Client: The target is a DUF6966 domain-containing protein from Actinomycetes: MVTWRFGLRRTEREANKRSGRLLANVERTCTVLGQVGEDHWGQWMATVLNELAAHDAHGLDRLLSAYGGMGSFNDLVITPLNGHTVSAGDVDRVNRELSRLRSEMYDDAAALRHTTPGTELPHSE

The starting minibinder is: MIMSIQELFEEMGKMSLEEMEEEIEKYEDRFEVAKAEGDEEAEEYREQYRNAVRVFLVLKKHREAQ

Predicted starting complex, target first:
């Protein structure tokens, strides 16, 4: 029986794809939060972005820590009631994008953290 | 069936905090049933439940500041 190493190469391709997508999604999240005046989470995500761009796995831990507890990033909704600069006509669109970003970032970061024990992220190609 | 964030604000904004909690329980039950049955829409029901919780937290904070 031939034992293939496909799983290892597939895992490396998956990690590179996840890392690239995560970096892009964190960058987009920074842009969205900045546009609506969400300073607290905007600054949080900017720090994550800098760490991920430097291939520092602490960026994964910082991102994932934003999802815990009441009032966390996972509970954030963009609304004028929270002081955000967003028109009523844009509320649903902006929150739908934030929900997609939140979900994808969590999935990618959790997967990368599981397969990247240490302080250095895979280099994207 | 899946309410937008604005629709949730509009409908839950008419409720007392207790009524909102009861409404959120209905969303949670719907998600748990869908999850247990392996319904392909279970993730959509989960997101609906999460959005209802998010809207509740905003409305509760706003009312407590009054």
């Amino acid at each position: 029986m031939v034992t293939w190493r496909f799983g290892l190469r597939r895992t490396e391709r998956e990690a590179n794809k996840r890392s690239g997508r995560l970096l892009a999604n964190v960058e987009r999240t920074c842009t969205v939060l900045g546009q609506v005046g969400e300073d607290h989470w905007g600054q949080w995500m900017a720090t994550v972005l800098n760490e991920l761009a430097a291939h520092d796995a602490h960026g994964l831990d910082r991102l994932l820590s934003a999802y815990g507890g009441m009032g966390s990033f996972n509970d954030l909704v963009i609304t004028p009631l929270n002081g955000h600069t967003v028109s009523a006509g844009d509320v649903d669109r902006v929150n739908r994008e934030l929900s997609r970003l939140r979900s994808e970032m969590y999935d990618d970061a959790a997967a990368l953290r599981h397969t990247t024990p240490g302080t250095e992220l895979p280099h994207s190609e | 069936m899946i309410m937008s964030i604005q629709e949730l604000f509009e409908e839950m904004g008419k409720m007392s905090l207790e009524e909102m909690e009861e409404e959120i329980e209905k969303y949670e039950d719907r998600f748990e049933v869908a999850k247990a049955e392996g319904d392909e829409e279970a993730e959509e029901y989960r997101e609906q439940y999460r959005n209802a919780v998010r809207v509740f937290l905003v409305l509760k904070k706003h009312r407590e500041a009054q």

Consultant: All structures and outcomes here are computed predictions, with no experimental testing behind them.

Client: What does I to V at binder position 5 do? I5 packs on the target's V77 and N95, and its backbone hydrogen-bonds to D92.

Consultant: Predicted affinity increases, making this the best design so far. V5 keeps those contacts and adds the target's V91, although the binder's Q6 loses a hydrogen bond to the target's A88 backbone. The shorter side chain probably fits more snugly.

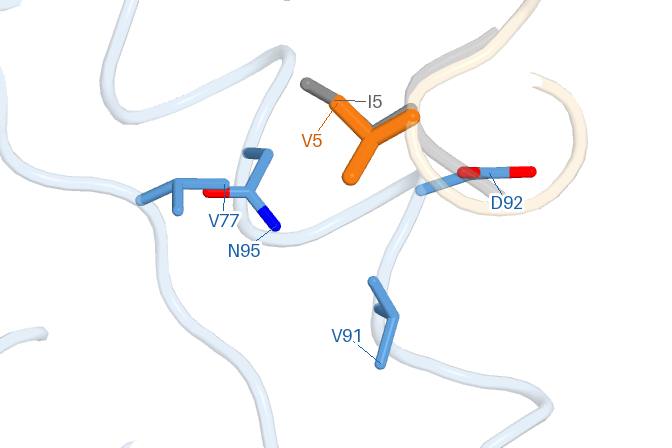
I to V at position 5, with the old side chain gray, the new one orange, and target residues V77, V91, D92 and N95 blue. Each close-up shows one of several predicted models, with close polar atoms joined by dashes; the text follows the consensus of the predictions, so the two can differ.

Client: Building on V5, what about F to D at position 9 with E to I at position 47? F9 packs on the target's V77, T79 and L81; E47 hydrogen-bonds to S99.

Consultant: This design ranks lower. D9 has no lasting target contact, and I47 only grazes S99. Losing either the nonpolar packing or the hydrogen bond could be responsible.

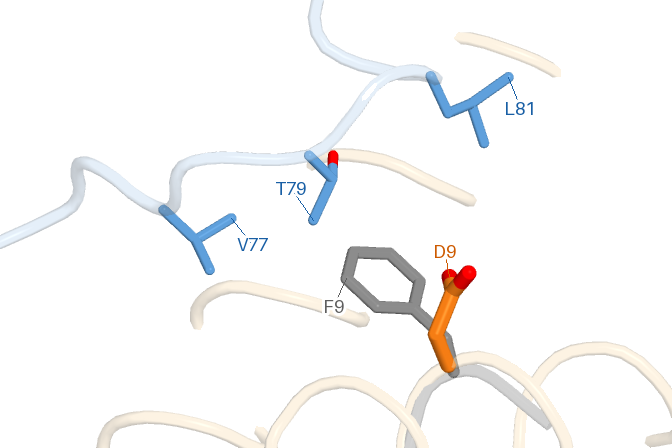
F to D at position 9, with target V77, T79 and L81.

Client: And M to F at position 12, which has no stable contact with the target?

Consultant: Predicted affinity is essentially unchanged, so M12 stays. F12 doesn't engage the target either.

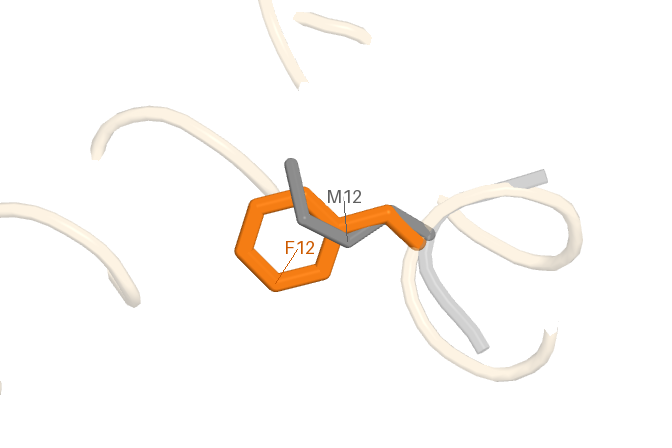
M to F at position 12, with no target residue near enough to draw.

Client: S4, just before the binder's first helix, hydrogen-bonds to the target's D92. What about S to N at position 4?

Consultant: The design is predicted to bind much more weakly. N4 rests against D92 without that bond. The binder's V5 loses its backbone bond to D92, and both V5 and Q6 lose the target's V91. A short hydroxyl side chain seems to position this helix end.

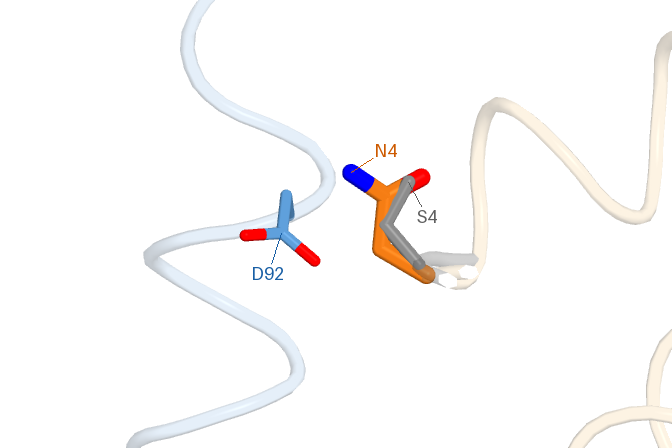
S to N at position 4, with target D92.

Client: In the third helix, R50 hydrogen-bonds to the backbone of the target's N74. How does R to T at position 50 fare?

Consultant: Predicted affinity decreases sharply. T50 makes no persistent contact, and the binder's V5 comes off the target's V77. Threonine probably lacks the reach to replace arginine.

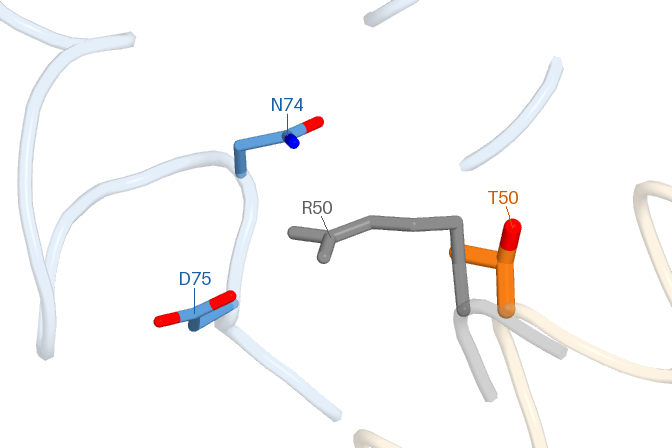
R to T at position 50, with target N74 and D75.

Client: What about S to T at position 4 with E to A at position 23? S4 bonds to the target's D92, while E23 lies off the interface.

Consultant: This ranks higher and becomes the best design so far, so both substitutions carry forward. T4 keeps the hydrogen bond and also packs on D92, while A23 remains off the interface. Threonine's extra methyl may help, but the two effects can't be separated.

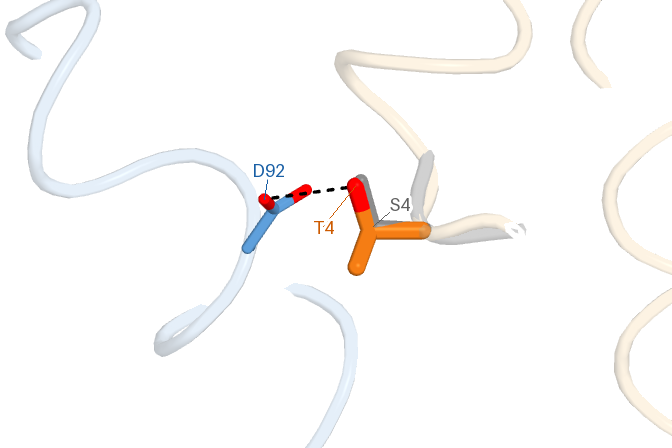
S to T at position 4, with target D92.

Client: Take F to H at position 9 with R to M at position 54. F9 packs on the target's V77, T79 and L81. R54 hydrogen-bonds to the target's N74 backbone and packs on D75, L76 and V77, near the like-charged R102.

Consultant: The design ranks far lower, and no reliable bound arrangement emerges. Histidine is more polar than phenylalanine, and methionine lacks arginine's hydrogen-bond donors; either could matter.

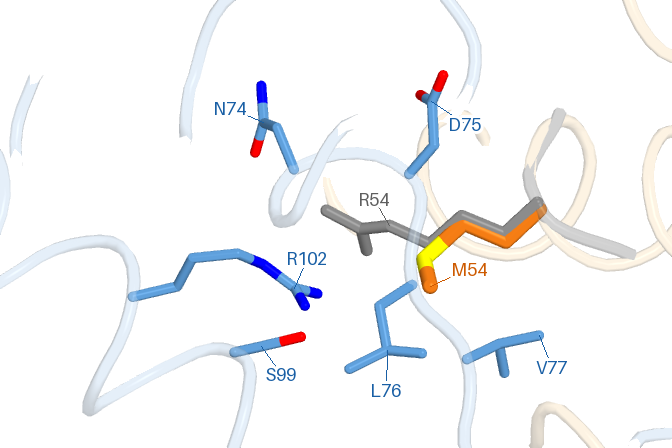
R to M at position 54, overlaid on the earlier design's pose, with target N74, D75, L76, V77 and R102.

Client: And R to E at position 50? R50 now has a salt bridge to the target's D75 alongside its N74 backbone bond.

Consultant: Predicted affinity decreases. E50 holds no target contact, and the binder's E47 loses its bond to the target's S99. Like threonine, glutamate supplies neither the length nor the positive charge this site appears to favor.

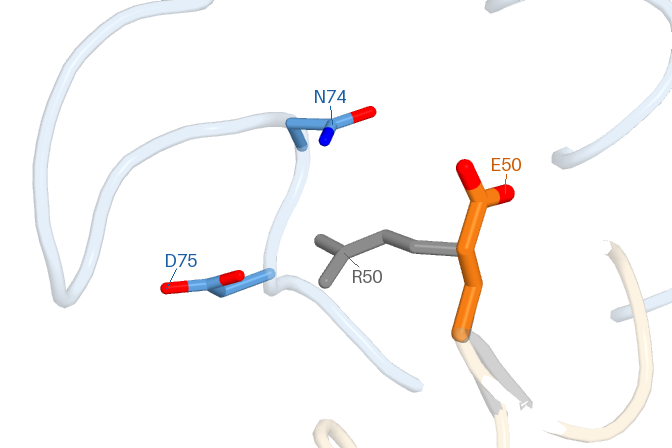
R to E at position 50, with target N74 and D75.

Client: What about Q to K at position 6 with H to F at position 62? Q6 packs on the target's V91 and D92, with a backbone bond to D92; H62 just brushes L81.

Consultant: The ranking is about level, so neither is kept. K6 retains only the backbone bond, and F62 still just brushes L81. Glutamine's packing may be dispensable, unless the substitutions offset each other.

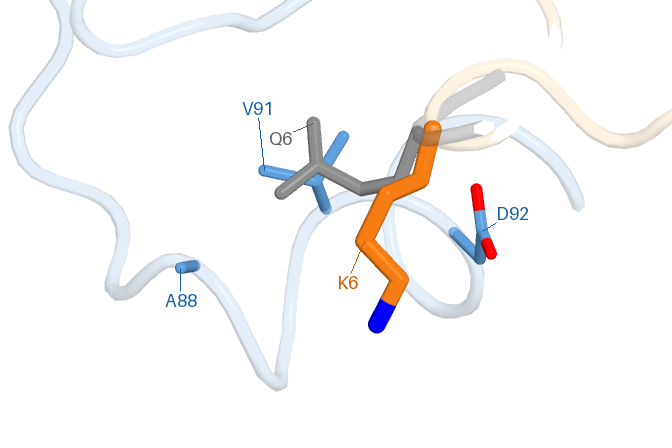
Q to K at position 6, with target A88, V91 and D92.

Client: Consider V to Y at position 5 with R to Y at position 50. V5 touches the target's V77, V91, D92 and N95; R50 holds N74 and D75.

Consultant: This is predicted to bind far more weakly, and its placement on the target is uncertain. Y5 may be too bulky and Y50 cannot form a salt bridge, but their shares of the loss are unknown.

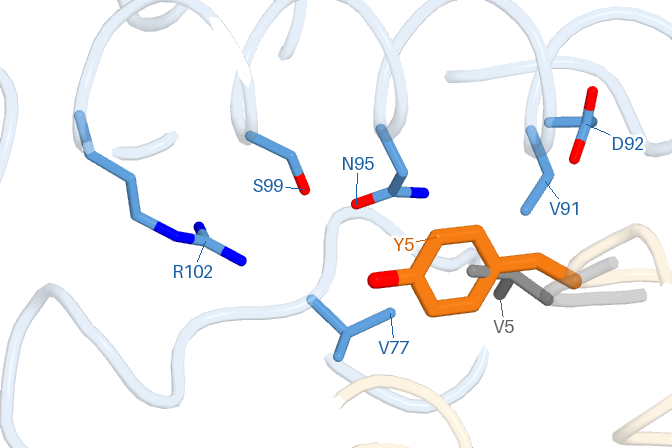
V to Y at position 5, with target V77, V91, D92 and N95.

Client: What does F to L at position 9 do, given F9's packing on the target's V77, T79 and L81?

Consultant: Predicted affinity holds about steady, and F9 stays. L9 only skims the target's T79, L81 and V91, but the binder's V58 gains packing on V77, and its H62 on L81, which may compensate.

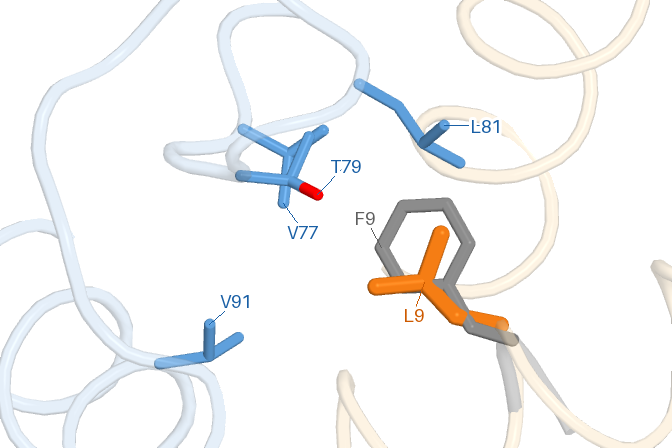
F to L at position 9, with target V77, T79, L81 and V91.

Client: And R to K at position 54, where arginine lies along the target's N74 to V77?

Consultant: Predicted affinity decreases steeply. K54 keeps the N74 backbone bond and packing on D75 and V77, but loses L76. Other contacts shift both ways, with the binder's V5 losing V77 and its L57 losing D75, for example. Charge alone seems insufficient; arginine's broad, flat tip probably matters.

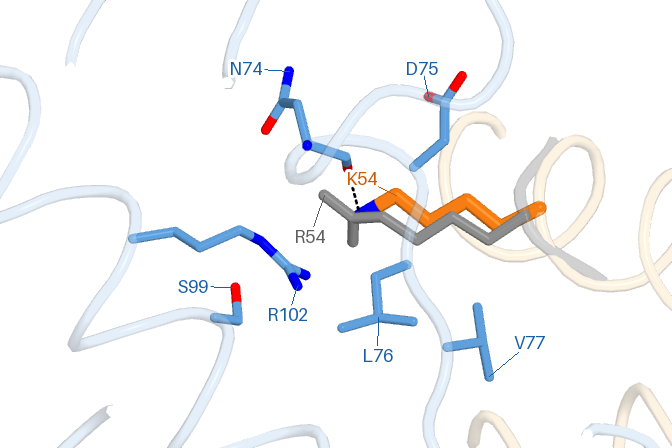
R to K at position 54, with target N74, D75, L76, V77 and R102.

Client: What about R to N at position 50 with R to S at position 54? Both arginines bond to the target's N74 backbone and contact D75.

Consultant: The design ranks much lower, with no dependable binding pose. These short, neutral residues presumably cannot span the gap, consistent with the predicted losses when either arginine is replaced alone.

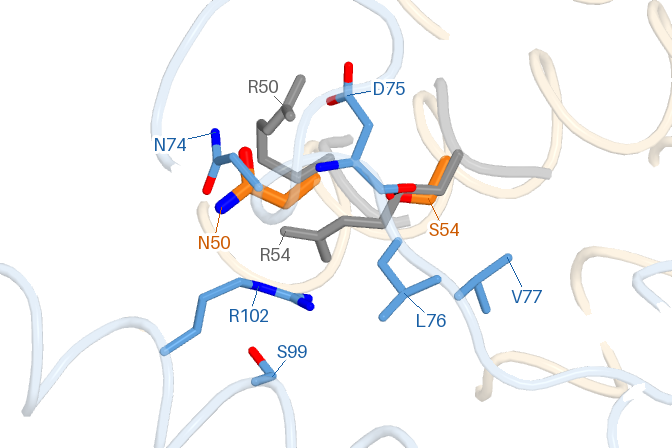
R to N at position 50 and R to S at position 54, with target N74, D75, L76 and V77.

Client: R54 lies along the target's N74 to V77, close to the positive R102. What happens with R to D at position 54?

Consultant: The design is predicted to bind much more weakly, and the complex can't be modelled confidently. Any attraction to R102 apparently fails to replace arginine's packing and hydrogen bonding, and the target's D75 may repel aspartate.

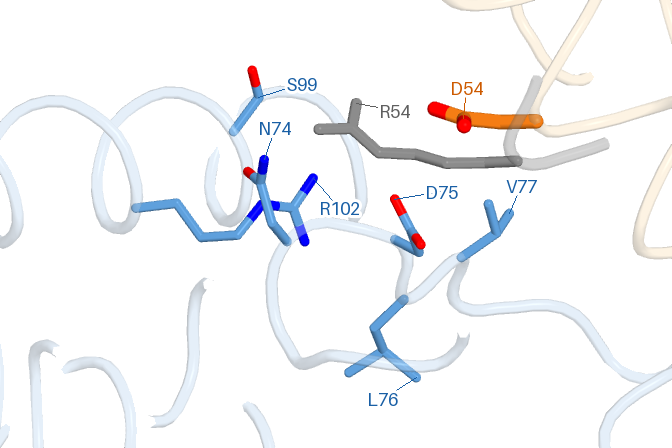
R to D at position 54, with target N74, D75, L76, V77 and R102.

Client: And Q to S at position 6? Q6 packs on the target's V91 and D92 and bonds to D92 through its backbone.

Consultant: This is predicted to bind more tightly and becomes the best design so far. S6 keeps the backbone bond and adds a side-chain hydrogen bond to D92, which likely explains the gain. Packing on the target's L81 passes from the binder's F9 to H62.

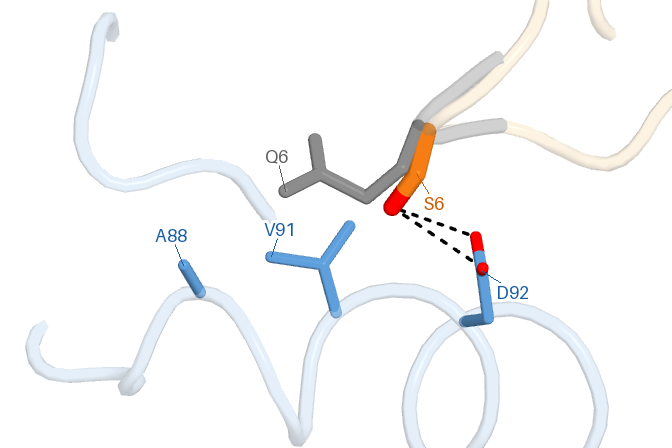
Q to S at position 6, with target A88, V91 and D92.

Client: With S6 in place, F9 packs on the target's V77 and T79. How does F to L at position 9 fare here?

Consultant: It ranks about the same, so F9 remains. L9 makes only glancing contact with T79, suggesting that the ring's packing isn't essential.

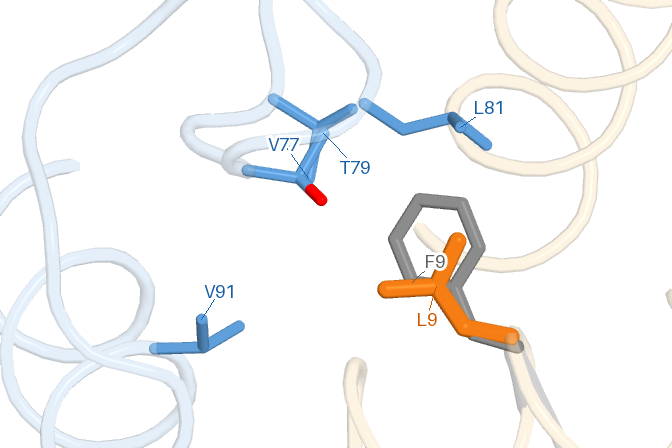
F to L at position 9, with target V77, T79, L81 and V91.

Client: What about V to F at position 5? V5 packs on the target's V77, V91 and N95, with its backbone bonded to D92.

Consultant: Predicted affinity decreases greatly. F5 loses V91 while keeping the rest. Despite new packing elsewhere, the binder's T4 and E47 lose their hydrogen bonds to the target's D92 and S99. The large ring probably forces the binder to shift.

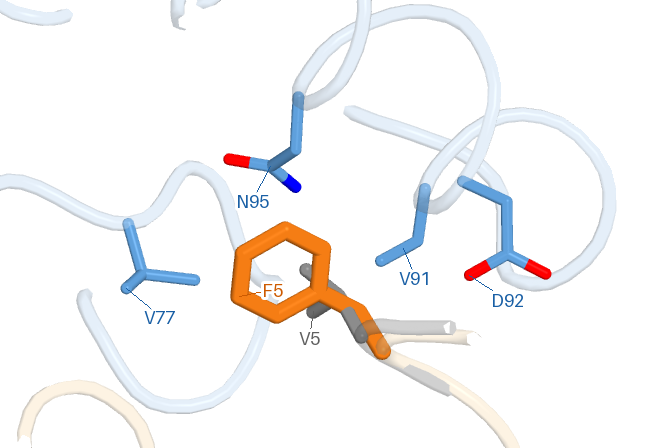
V to F at position 5, with target V77, V91, D92 and N95.

Client: And L to M at position 59, where leucine lightly touches the target's L81?

Consultant: Predicted affinity hardly moves, so L59 stays. M59 has no lasting contact, and the binder's F9 replaces H62 against L81. This position seems peripheral.

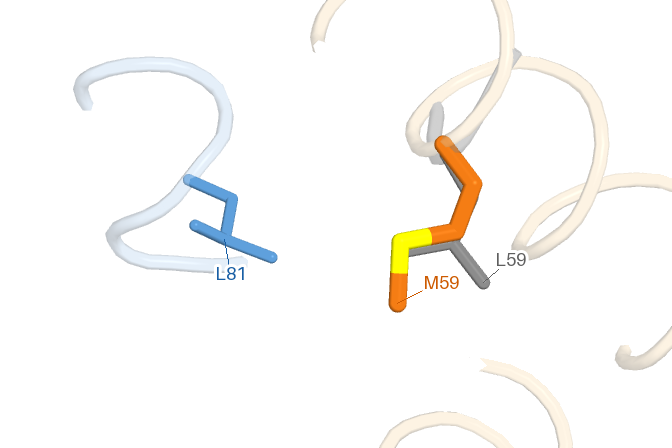
L to M at position 59, with target L81.

Client: Which design is best overall?

Consultant: The one combining T4, V5, S6 and A23. It ranks far higher than the start, with a confidently predicted interface: MIMTVSELFEEMGKMSLEEMEEAIEKYEDRFEVAKAEGDEEAEEYREQYRNAVRVFLVLKKHREAQ

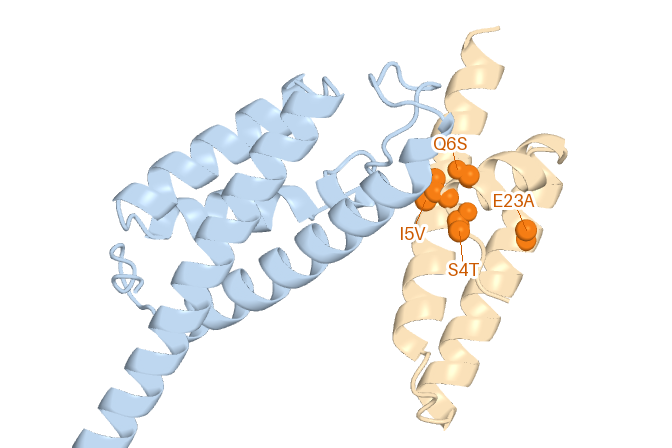
The final complex, with the target pale blue, the binder pale orange, and side chains that differ from the start as orange spheres.

Client: So what does this target want from a binder?

Consultant: The predictions favor two anchors. At the start of the binder's first helix, small hydroxyl residues at positions 4 and 6 hydrogen-bond to the target's D92, while a compact valine at 5 fits against V77, V91 and N95. In the third helix, arginines at 50 and 54 grip the target's N74 backbone and D75, with R54 also packing on L76 and V77.

Around these anchors, binder position 9 accepts phenylalanine or leucine. The binder's L57, V58 and H62 add packing, and its E47 and K61 hydrogen-bond to the target's S99 and N82, though none of these five is varied alone. The predictions argue against asparagine at 4, aromatic bulk at 5, and replacing either arginine, even with lysine at 54.